# Side-chain substitutions in a minibinder against an Enterococcus sortase domain

A tyrosine on a short helix was the landmark of this site on the target, a sortase domain-containing protein from Enterococcus. The rest of the site combined largely hydrophobic strand residues with a more polar set of loops.

The target sequence: MLYSQESRDFSHERFNLPVFQGANSDTLSLGVASTYYLDTEMGNGNYILAGYNVDTPSVLLSDMTDLSEGEEIDLIDAHYKYQYEVSKRGKISDYSQVVQSKENNSFLSLPKAGKKPLLTLLAFQANNMKKCDVIQCELVNVEKINK

The starting design, a helical minibinder of 94 residues: MTEKMRKEAIEYIKFTADVALDDAGIEDKEASFRNFMEAVEEAKKARSAREIARILKENPTFREMRRRLKEKGDLDGLGRLQLMVTLTQMLAMH

Modelled complex:
Amino acid sequence: MLYSQESRDFSHERFNLPVFQGANSDTLSLGVASTYYLDTEMGNGNYILAGYNVDTPSVLLSDMTDLSEGEEIDLIDAHYKYQYEVSKRGKISDYSQVVQSKENNSFLSLPKAGKKPLLTLLAFQANNMKKCDVIQCELVNVEKINK
Amino acid sequence: MTEKMRKEAIEYIKFTADVALDDAGIEDKEASFRNFMEAVEEAKKARSAREIARILKENPTFREMRRRLKEKGDLDGLGRLQLMVTLTQMLAMH
């Protein structure tokens, strides 16, 4: 589960989405998805999740751009809660900027040794795949979920 | 997914692959690009995201790019390979 809520308004949930293994038309209509590549996972490496911005409040990743630096995003699986804080924000308005410049592509890098694990959210516009909003977060805490 | 969105995703994959081939220092870019794009076309027909990832990761061009980028410690290039898998999965599903 990918979760974020505004800290000062508990009635305003930005997103609470299932995380699927693998992006496709079906999974992206229901939540966010990861890939089966580079042995990245929740709490390790640079965990990249793809989703849609459908310009509809509280739907999919439409409210992702409301996040500011320092705000919390949680990833939750059966055993752990991974708490991340937003550290970078960006907009990729041209796919050449995503792939041509190492500076512009810093969102896609694996973390260097000794750096915090990363979470990167890619919110593609549902009507324009060339436009993508990006939020990158650093892992700040892992809490075991006791049953 | 609309036909426009499919075309945009394919262009994105092609462009990303071209950059990745340069980053990895692949000498015969035309042949390698064709080899990789054949895998993309095969992967588009797959029934699962896991199978799509397998087809791409087992492709000779993809494997060689990954090997060279790992050897160079090119973390951005490795992330670009991950993006191509994600884009192909988003493109696929008929």

Every structure here, and every verdict on whether binding rose, fell or held, was computed rather than measured. Each mutant was made from the best design so far, called the template, and compared with it. The starting design could not be placed reliably on the target, so its residues had no contacts that could be trusted.

## Tyrosine in place of Phe62

This substitution added a hydroxyl to an aromatic ring in helix 4 of the binder. The mutant was predicted to be a poorer binder than the template and was dropped. It had no dependable pose either, so the penalty could not be traced to a contact.

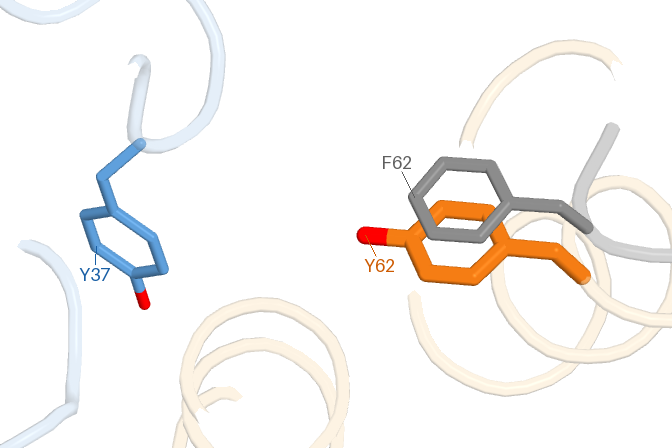
Tyrosine in place of binder Phe62, with the old side chain in gray, the new one in orange and target Tyr37 in blue. Each close-up shows one of several predicted models, with close polar atoms joined by dashes; the text follows the consensus of the predictions, so the two can differ.

## Leucine in place of Glu8, tryptophan in place of Phe15

Both substitutions lay in binder helix 1, one removing a negative charge and the other enlarging a ring. Computed binding weakened relative to the template, and neither was kept. The added hydrophobic surface did not give the binder a definite position.

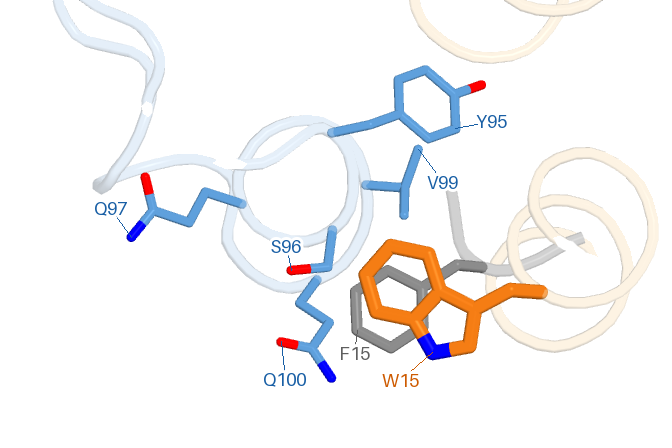
Tryptophan in place of binder Phe15, with target Tyr95, Ser96, Val99 and Gln100.

## Phenylalanine in place of Tyr12, tyrosine in place of Met90

The binder lost a hydroxyl in helix 1 while keeping the ring, and traded a flexible methionine in helix 5 for a rigid aromatic. This mutant was predicted to bind less tightly than the template and was set aside. With its placement uncertain, neither substitution could be singled out.

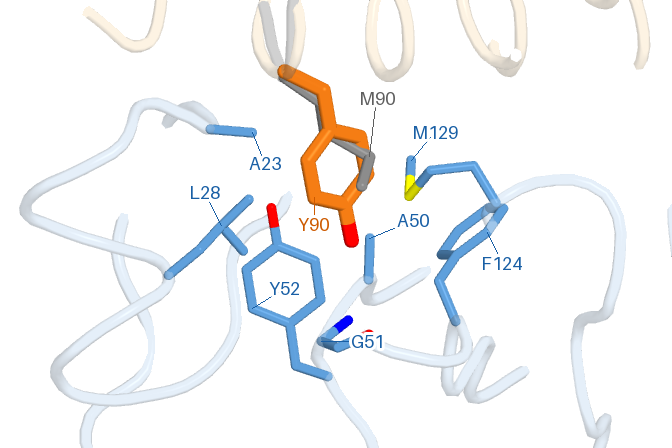
Tyrosine in place of binder Met90, with target Ala50, Gly51, Tyr52 and Phe124.

## Leucine in place of both Ala53 and Met65

One leucine added bulk to binder helix 3, and the other replaced a side chain of similar size in helix 4. Relative to the template, the pair made the modelled interaction neither stronger nor weaker. The pose remained unresolved, and the template stayed as it was.

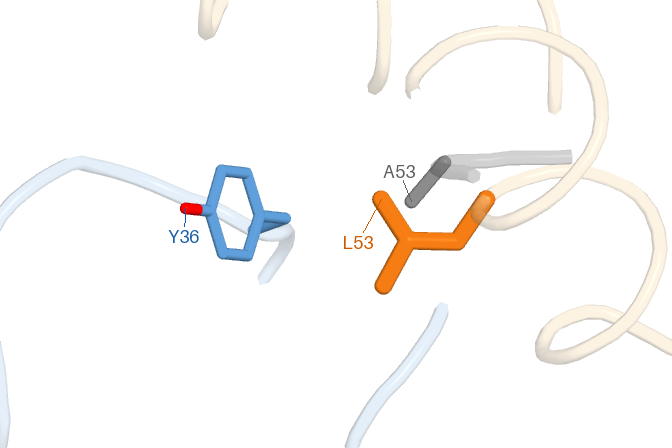
Leucine in place of binder Ala53, with target Tyr36.

## Tyrosine in place of Asp76, phenylalanine in place of Gln89

Two polar side chains in binder helix 5 became aromatic. For this mutant the predicted strength of binding shrank, and it was discarded. No reliable complex was available to show whether the new rings or the missing polar groups mattered.

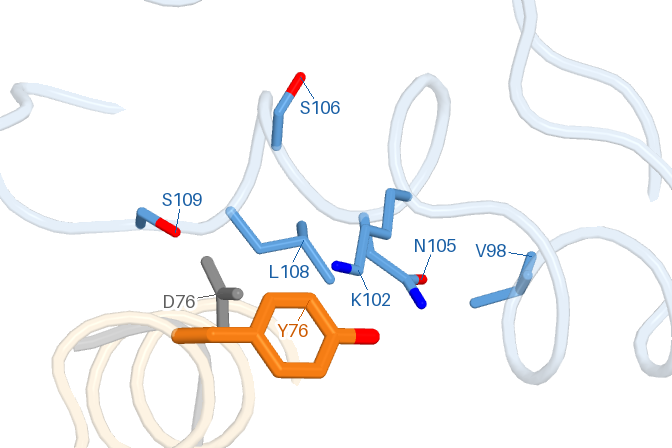
Tyrosine in place of binder Asp76, with target Lys102, Ser106, Leu108 and Ser109.

## Glutamate in place of Lys4, phenylalanine in place of Met90

These substitutions reversed a charge early in binder helix 1 and put a ring into helix 5. The prediction was for a poorer binder than the template, which was retained. An aromatic at position 90 had again appeared in a losing pair, though with no settled pose to explain why.

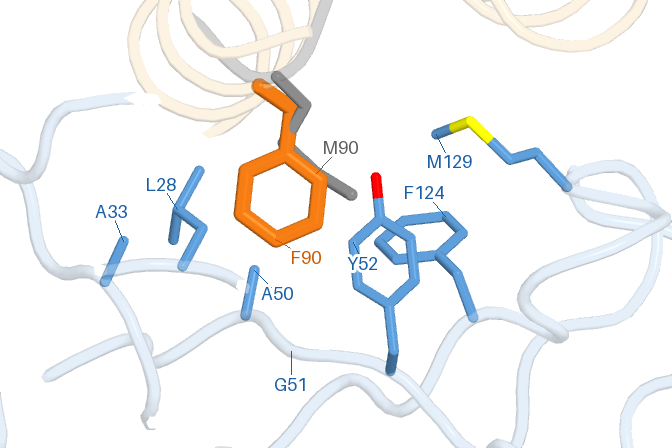
Phenylalanine in place of binder Met90, with target Leu28, Ala50, Tyr52 and Phe124.

## Tyrosine in place of Phe15

Here a ring in binder helix 1 gained a hydroxyl. Computed binding was essentially unchanged, and the template kept its phenylalanine. Since the binder still had no clear position, this said little about the ring's surroundings.

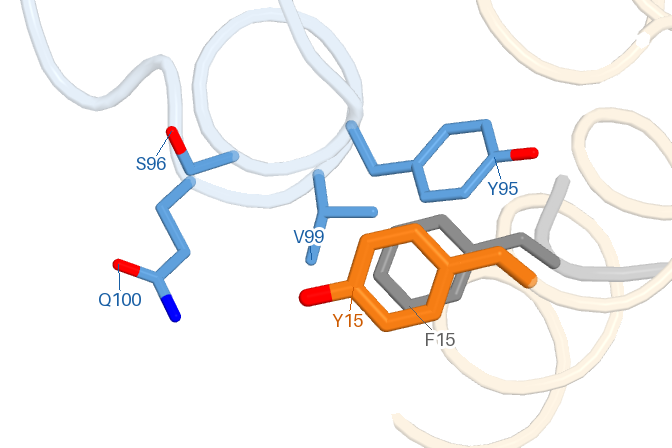
Tyrosine in place of binder Phe15, with target Tyr95, Ser96, Val99 and Gln100.

## Proline in place of Glu11, isoleucine in place of Leu75

Proline entered binder helix 1, and a beta-branched side chain entered helix 5. The mutant was expected to bind less tightly than the template and went no further. Its pose was also uncertain. Proline lacks the backbone hydrogen that helps hold a helix together, so a disturbed helix 1 was one possible cause.

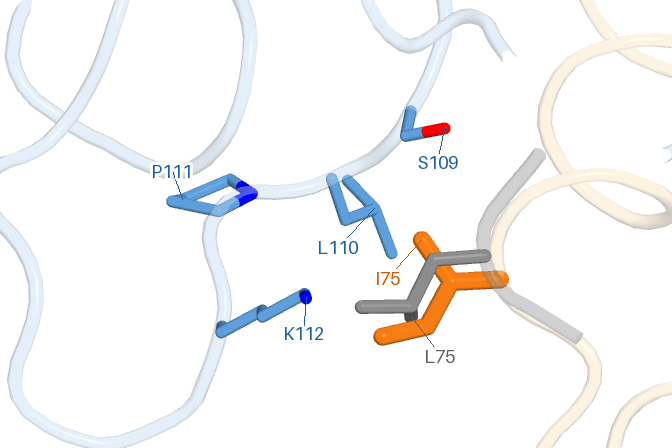
Isoleucine in place of binder Leu75, with target Ser109, Leu110, Pro111 and Lys112.

## Asparagine in place of Tyr12

A large aromatic in binder helix 1 gave way to a short amide. Relative to the template, this made the predicted interaction far stronger, and the mutant became the new template.

The binder now took up a well-defined pose, with Asn12 resting against target Tyr95 and hydrogen bonding to the backbone of target Met129. The original tyrosine had probably been too bulky to fit beside these residues, keeping helix 1 from seating. That would also fit the earlier phenylalanine mutant, which kept the ring and found no pose. This substitution alone could not separate relief of crowding from the value of the hydrogen bond.

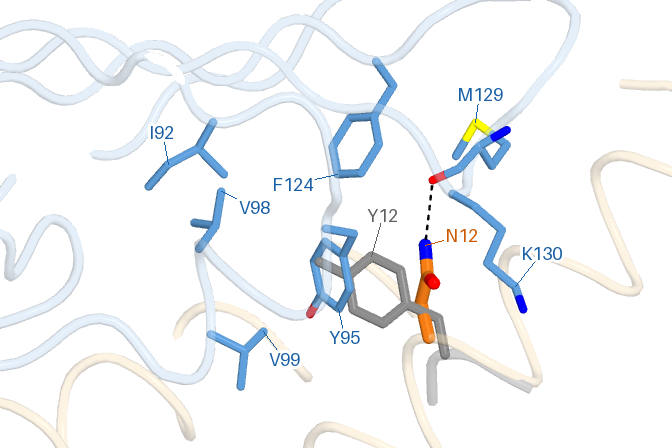
Asparagine in place of binder Tyr12, with target Tyr95, Val99, Phe124 and Met129.

## Methionine in place of Val85, tryptophan in place of Leu87

In binder helix 5, Val85 lay against target Tyr37, and Leu87 against target Tyr95 and Phe124. With both enlarged, the predicted strength of binding fell sharply, and the mutant was rejected. The defined pose was lost. Overfilling an already snug interface seemed the likely reason, though either substitution could have been responsible.

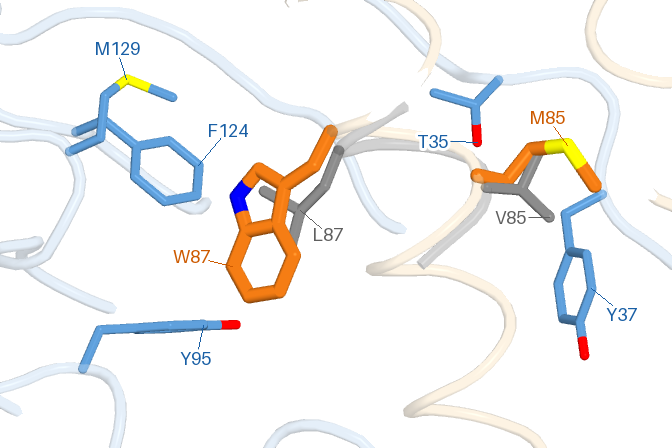
Tryptophan in place of binder Leu87 and methionine in place of Val85, with target Tyr37, Tyr95 and Phe124.

## Tyrosine in place of Arg66, leucine in place of Gln89

Arg66, in binder helix 4, lay against target Tyr37 and hydrogen bonded to it, while Gln89 in helix 5 contacted target Ala23 and Thr35. The mutant was predicted to be a better binder than the template, and both substitutions were carried forward.

Tyr66 now met target Leu38, and Leu89 sat on target Ala33 and Ser34. Elsewhere, binder Gln82 gained packing and a hydrogen bond with target Thr40, and binder Ala49 reached target Gln21, while binder Glu8 lost its packing on the target loop from Asn128 to Lys130. Better matching of nonpolar surfaces may have produced the gain, but the credit belonged to the pair.

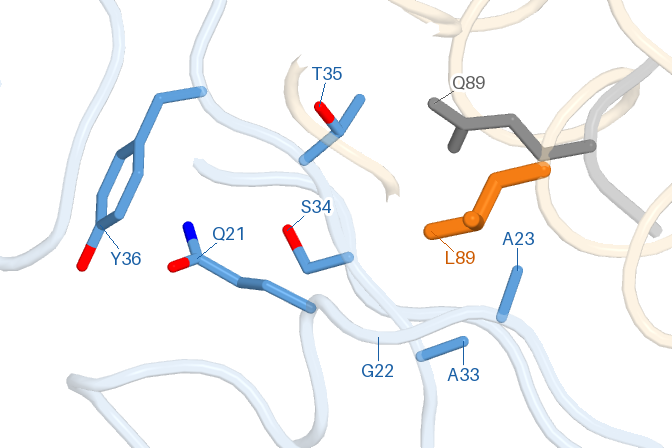
Leucine in place of binder Gln89, with target Ala23, Ala33, Ser34 and Thr35.

## Lysine in place of Tyr66, glutamine in place of Leu89

These substitutions removed the binder ring that touched target Leu38 and the leucine that covered target Ala33 and Ser34. Computed binding weakened, so the template kept Tyr66 and Leu89.

Lys66 only grazed target Tyr37 and Leu38, and Gln89 returned to target Ala23. Binder Gln82 and Met90 also lost their packing on target Thr40 and Ala50, respectively. This supported a preference for less polar side chains here, again without separating the two positions.

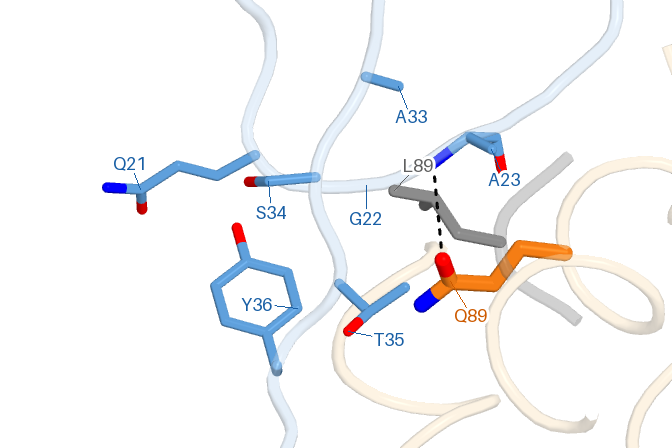
Glutamine in place of binder Leu89, with target Ala23, Ala33, Ser34 and Thr35.

## Phenylalanine in place of Met1, isoleucine in place of Glu8

At the binder's N terminus, Met1 brushed target Tyr52 and Met129, while Glu8 in helix 1 hydrogen bonded to the backbone of that methionine. The mutant was predicted to bind less tightly than the template and was dropped.

Both new side chains leaned on target Met129, and Ile8 also on target Lys130. However, the Glu8 hydrogen bond was gone, as were those from binder Lys4 to the backbone of target Asn127 and between the backbones of binder Met93 and target Ser25. The extra hydrophobic contact apparently did not repay these polar losses.

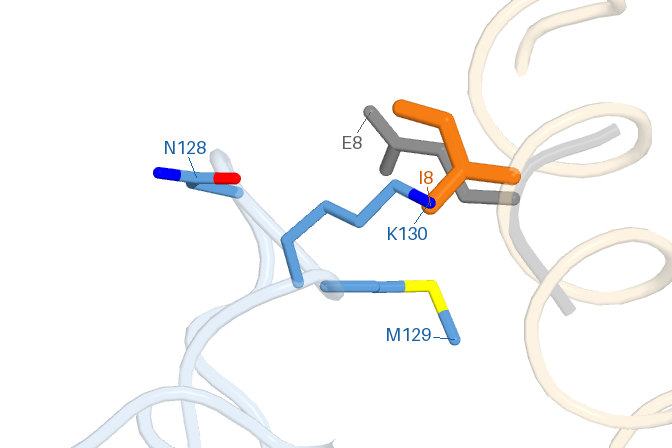
Isoleucine in place of binder Glu8, with target Asn128, Met129 and Lys130.

## Leucine in place of Gln82, valine in place of Leu89

Gln82, in binder helix 5, contacted target Thr40 and Ile48 and hydrogen bonded to Thr40 and the backbone of Asn46. Binder Leu89 lay on target Ala33 and Ser34. Relative to the template, the substitutions left the modelled interaction neither stronger nor weaker, and they were not adopted.

Leu82 settled against target Tyr37, Leu38 and Thr40, whereas Val89 scarcely reached target Ala33, and binder Met93 lost contact with target Thr27, Leu28 and Ala33. New packing at position 82 may have offset the losses.

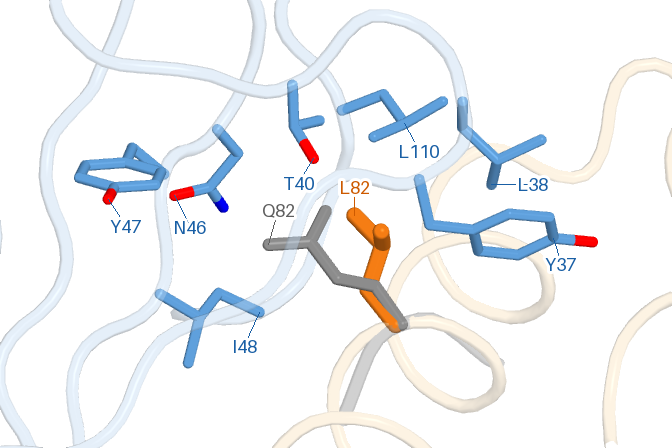
Leucine in place of binder Gln82, with target Tyr37, Leu38, Thr40 and Ile48.

## Leucine in place of Asn12, serine in place of Gln82

Both binder amides had made hydrogen bonds, Asn12 to the backbone of target Met129, and Gln82 to target Thr40 and the Asn46 backbone. For this mutant the predicted strength of binding persisted, and the template stood.

Leu12 nestled among target Tyr95, Phe124 and Met129, while Ser82 made only glancing contacts. The pose shifted, bringing binder Phe15 onto target Tyr95 and taking binder Val85 off target Tyr37. The Asn12 hydrogen bond therefore looked replaceable, suggesting that the earlier gain came mainly from removing the ring.

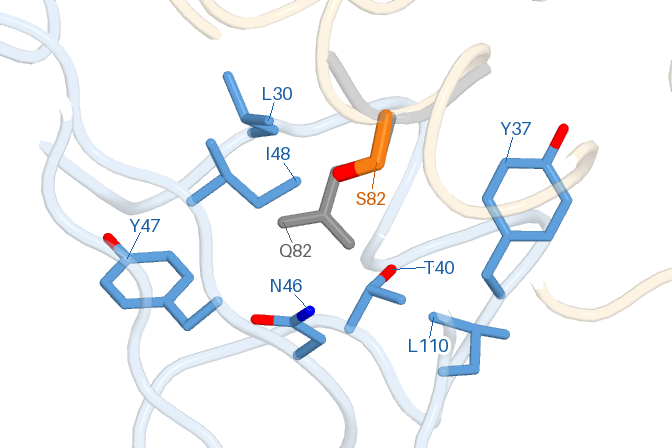
Serine in place of binder Gln82, with target Thr40, Asn46 and Ile48.

## Leucine in place of Asn12, alanine in place of Gln82

Binder Asn12, beside target Tyr95 and Met129, again became leucine, while binder Gln82, on target Thr40 and Ile48, was cut back to a methyl group. The mutant was predicted to be on par with the template and did not replace it.

Leu12 found the same partners as before, Ala82 touched target Thr40, and binder Leu83 picked up target Ile48. Position 82 thus seemed permissive, perhaps because neighboring residues could compensate, although it had only been changed in pairs.

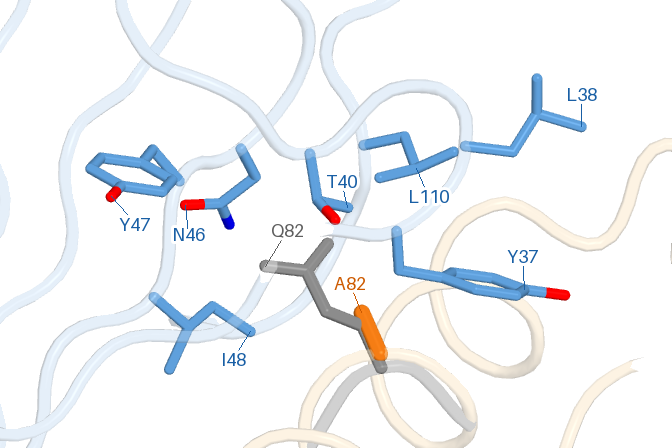
Alanine in place of binder Gln82, with target Tyr37, Thr40, Asn46 and Ile48.

## Leucine in place of Ala9, proline in place of Phe62

Ala9, in binder helix 1, only just reached target Met129, and Phe62 in helix 4 rested on target Tyr37. Computed binding improved relative to the template, and both substitutions were kept.

Leu9 made fuller contact with target Met129. Pro62 hardly met target Tyr37, but binder Tyr66 now lay against that ring. Binder Asp76 exchanged its hydrogen bond with target Ser106 for bonds to Ser109 and the Glu103 backbone, and binder Gln82 lost its bond to target Thr40. Leucine plausibly filled a gap while proline let helix 4 adjust, but neither was tested alone.

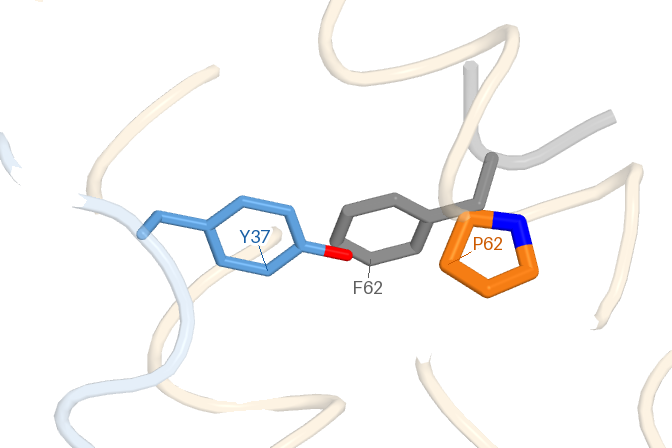
Proline in place of binder Phe62, with target Tyr37.

## The design with Leu9, Asn12, Pro62, Tyr66 and Leu89

This mutant was the best overall, with a confidently modelled interface and far better predicted binding than the starting design.

Its sequence: MTEKMRKELIENIKFTADVALDDAGIEDKEASFRNFMEAVEEAKKARSAREIARILKENPTPREMYRRLKEKGDLDGLGRLQLMVTLTLMLAMH

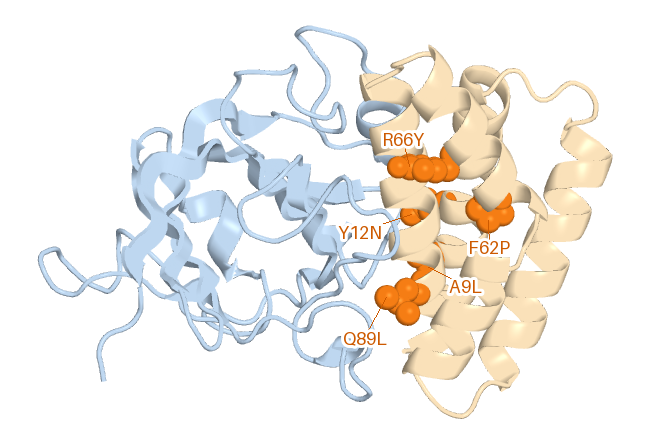
The whole final complex, with the target in pale blue, the binder in pale orange and side chains that differ from the start as orange spheres.

The predictions favored an interface carried by binder helices 1 and 5. In helix 1, hydrophobic Met5 and Leu9 covered target Met129, while Phe15, Thr16 and Val19 gathered around target Val99. Binder position 12, against target Tyr95, did best with a medium-sized, nonaromatic side chain, either asparagine or leucine. Helix 5 supplied aliphatic packing: Leu83 and Leu87 on target Tyr95, Val85 on target Tyr37, Leu89 on target Val32, Met90 on the target strand from Ala50 to Tyr52, and Leu75 and Leu78 on target Leu110.

Around this core, the models favored polar partners. Binder Lys4, Glu8, Asp76 and Arg80 hydrogen bonded to the target backbone, and binder Glu11 and Lys70 formed salt bridges with target Lys130 and Asp39, respectively. Binder Tyr66 served both roles, lying on target Tyr37 and hydrogen bonding to Asp39, while binder position 82 tolerated varied side chains.

The predictions argued most strongly against tyrosine at binder position 12 and against enlarging positions 85 and 87 together. On the weaker evidence of other paired substitutions, they also disfavored rings at position 90, hydrophobic replacements for Glu8, and a basic residue at 66 combined with glutamine at 89.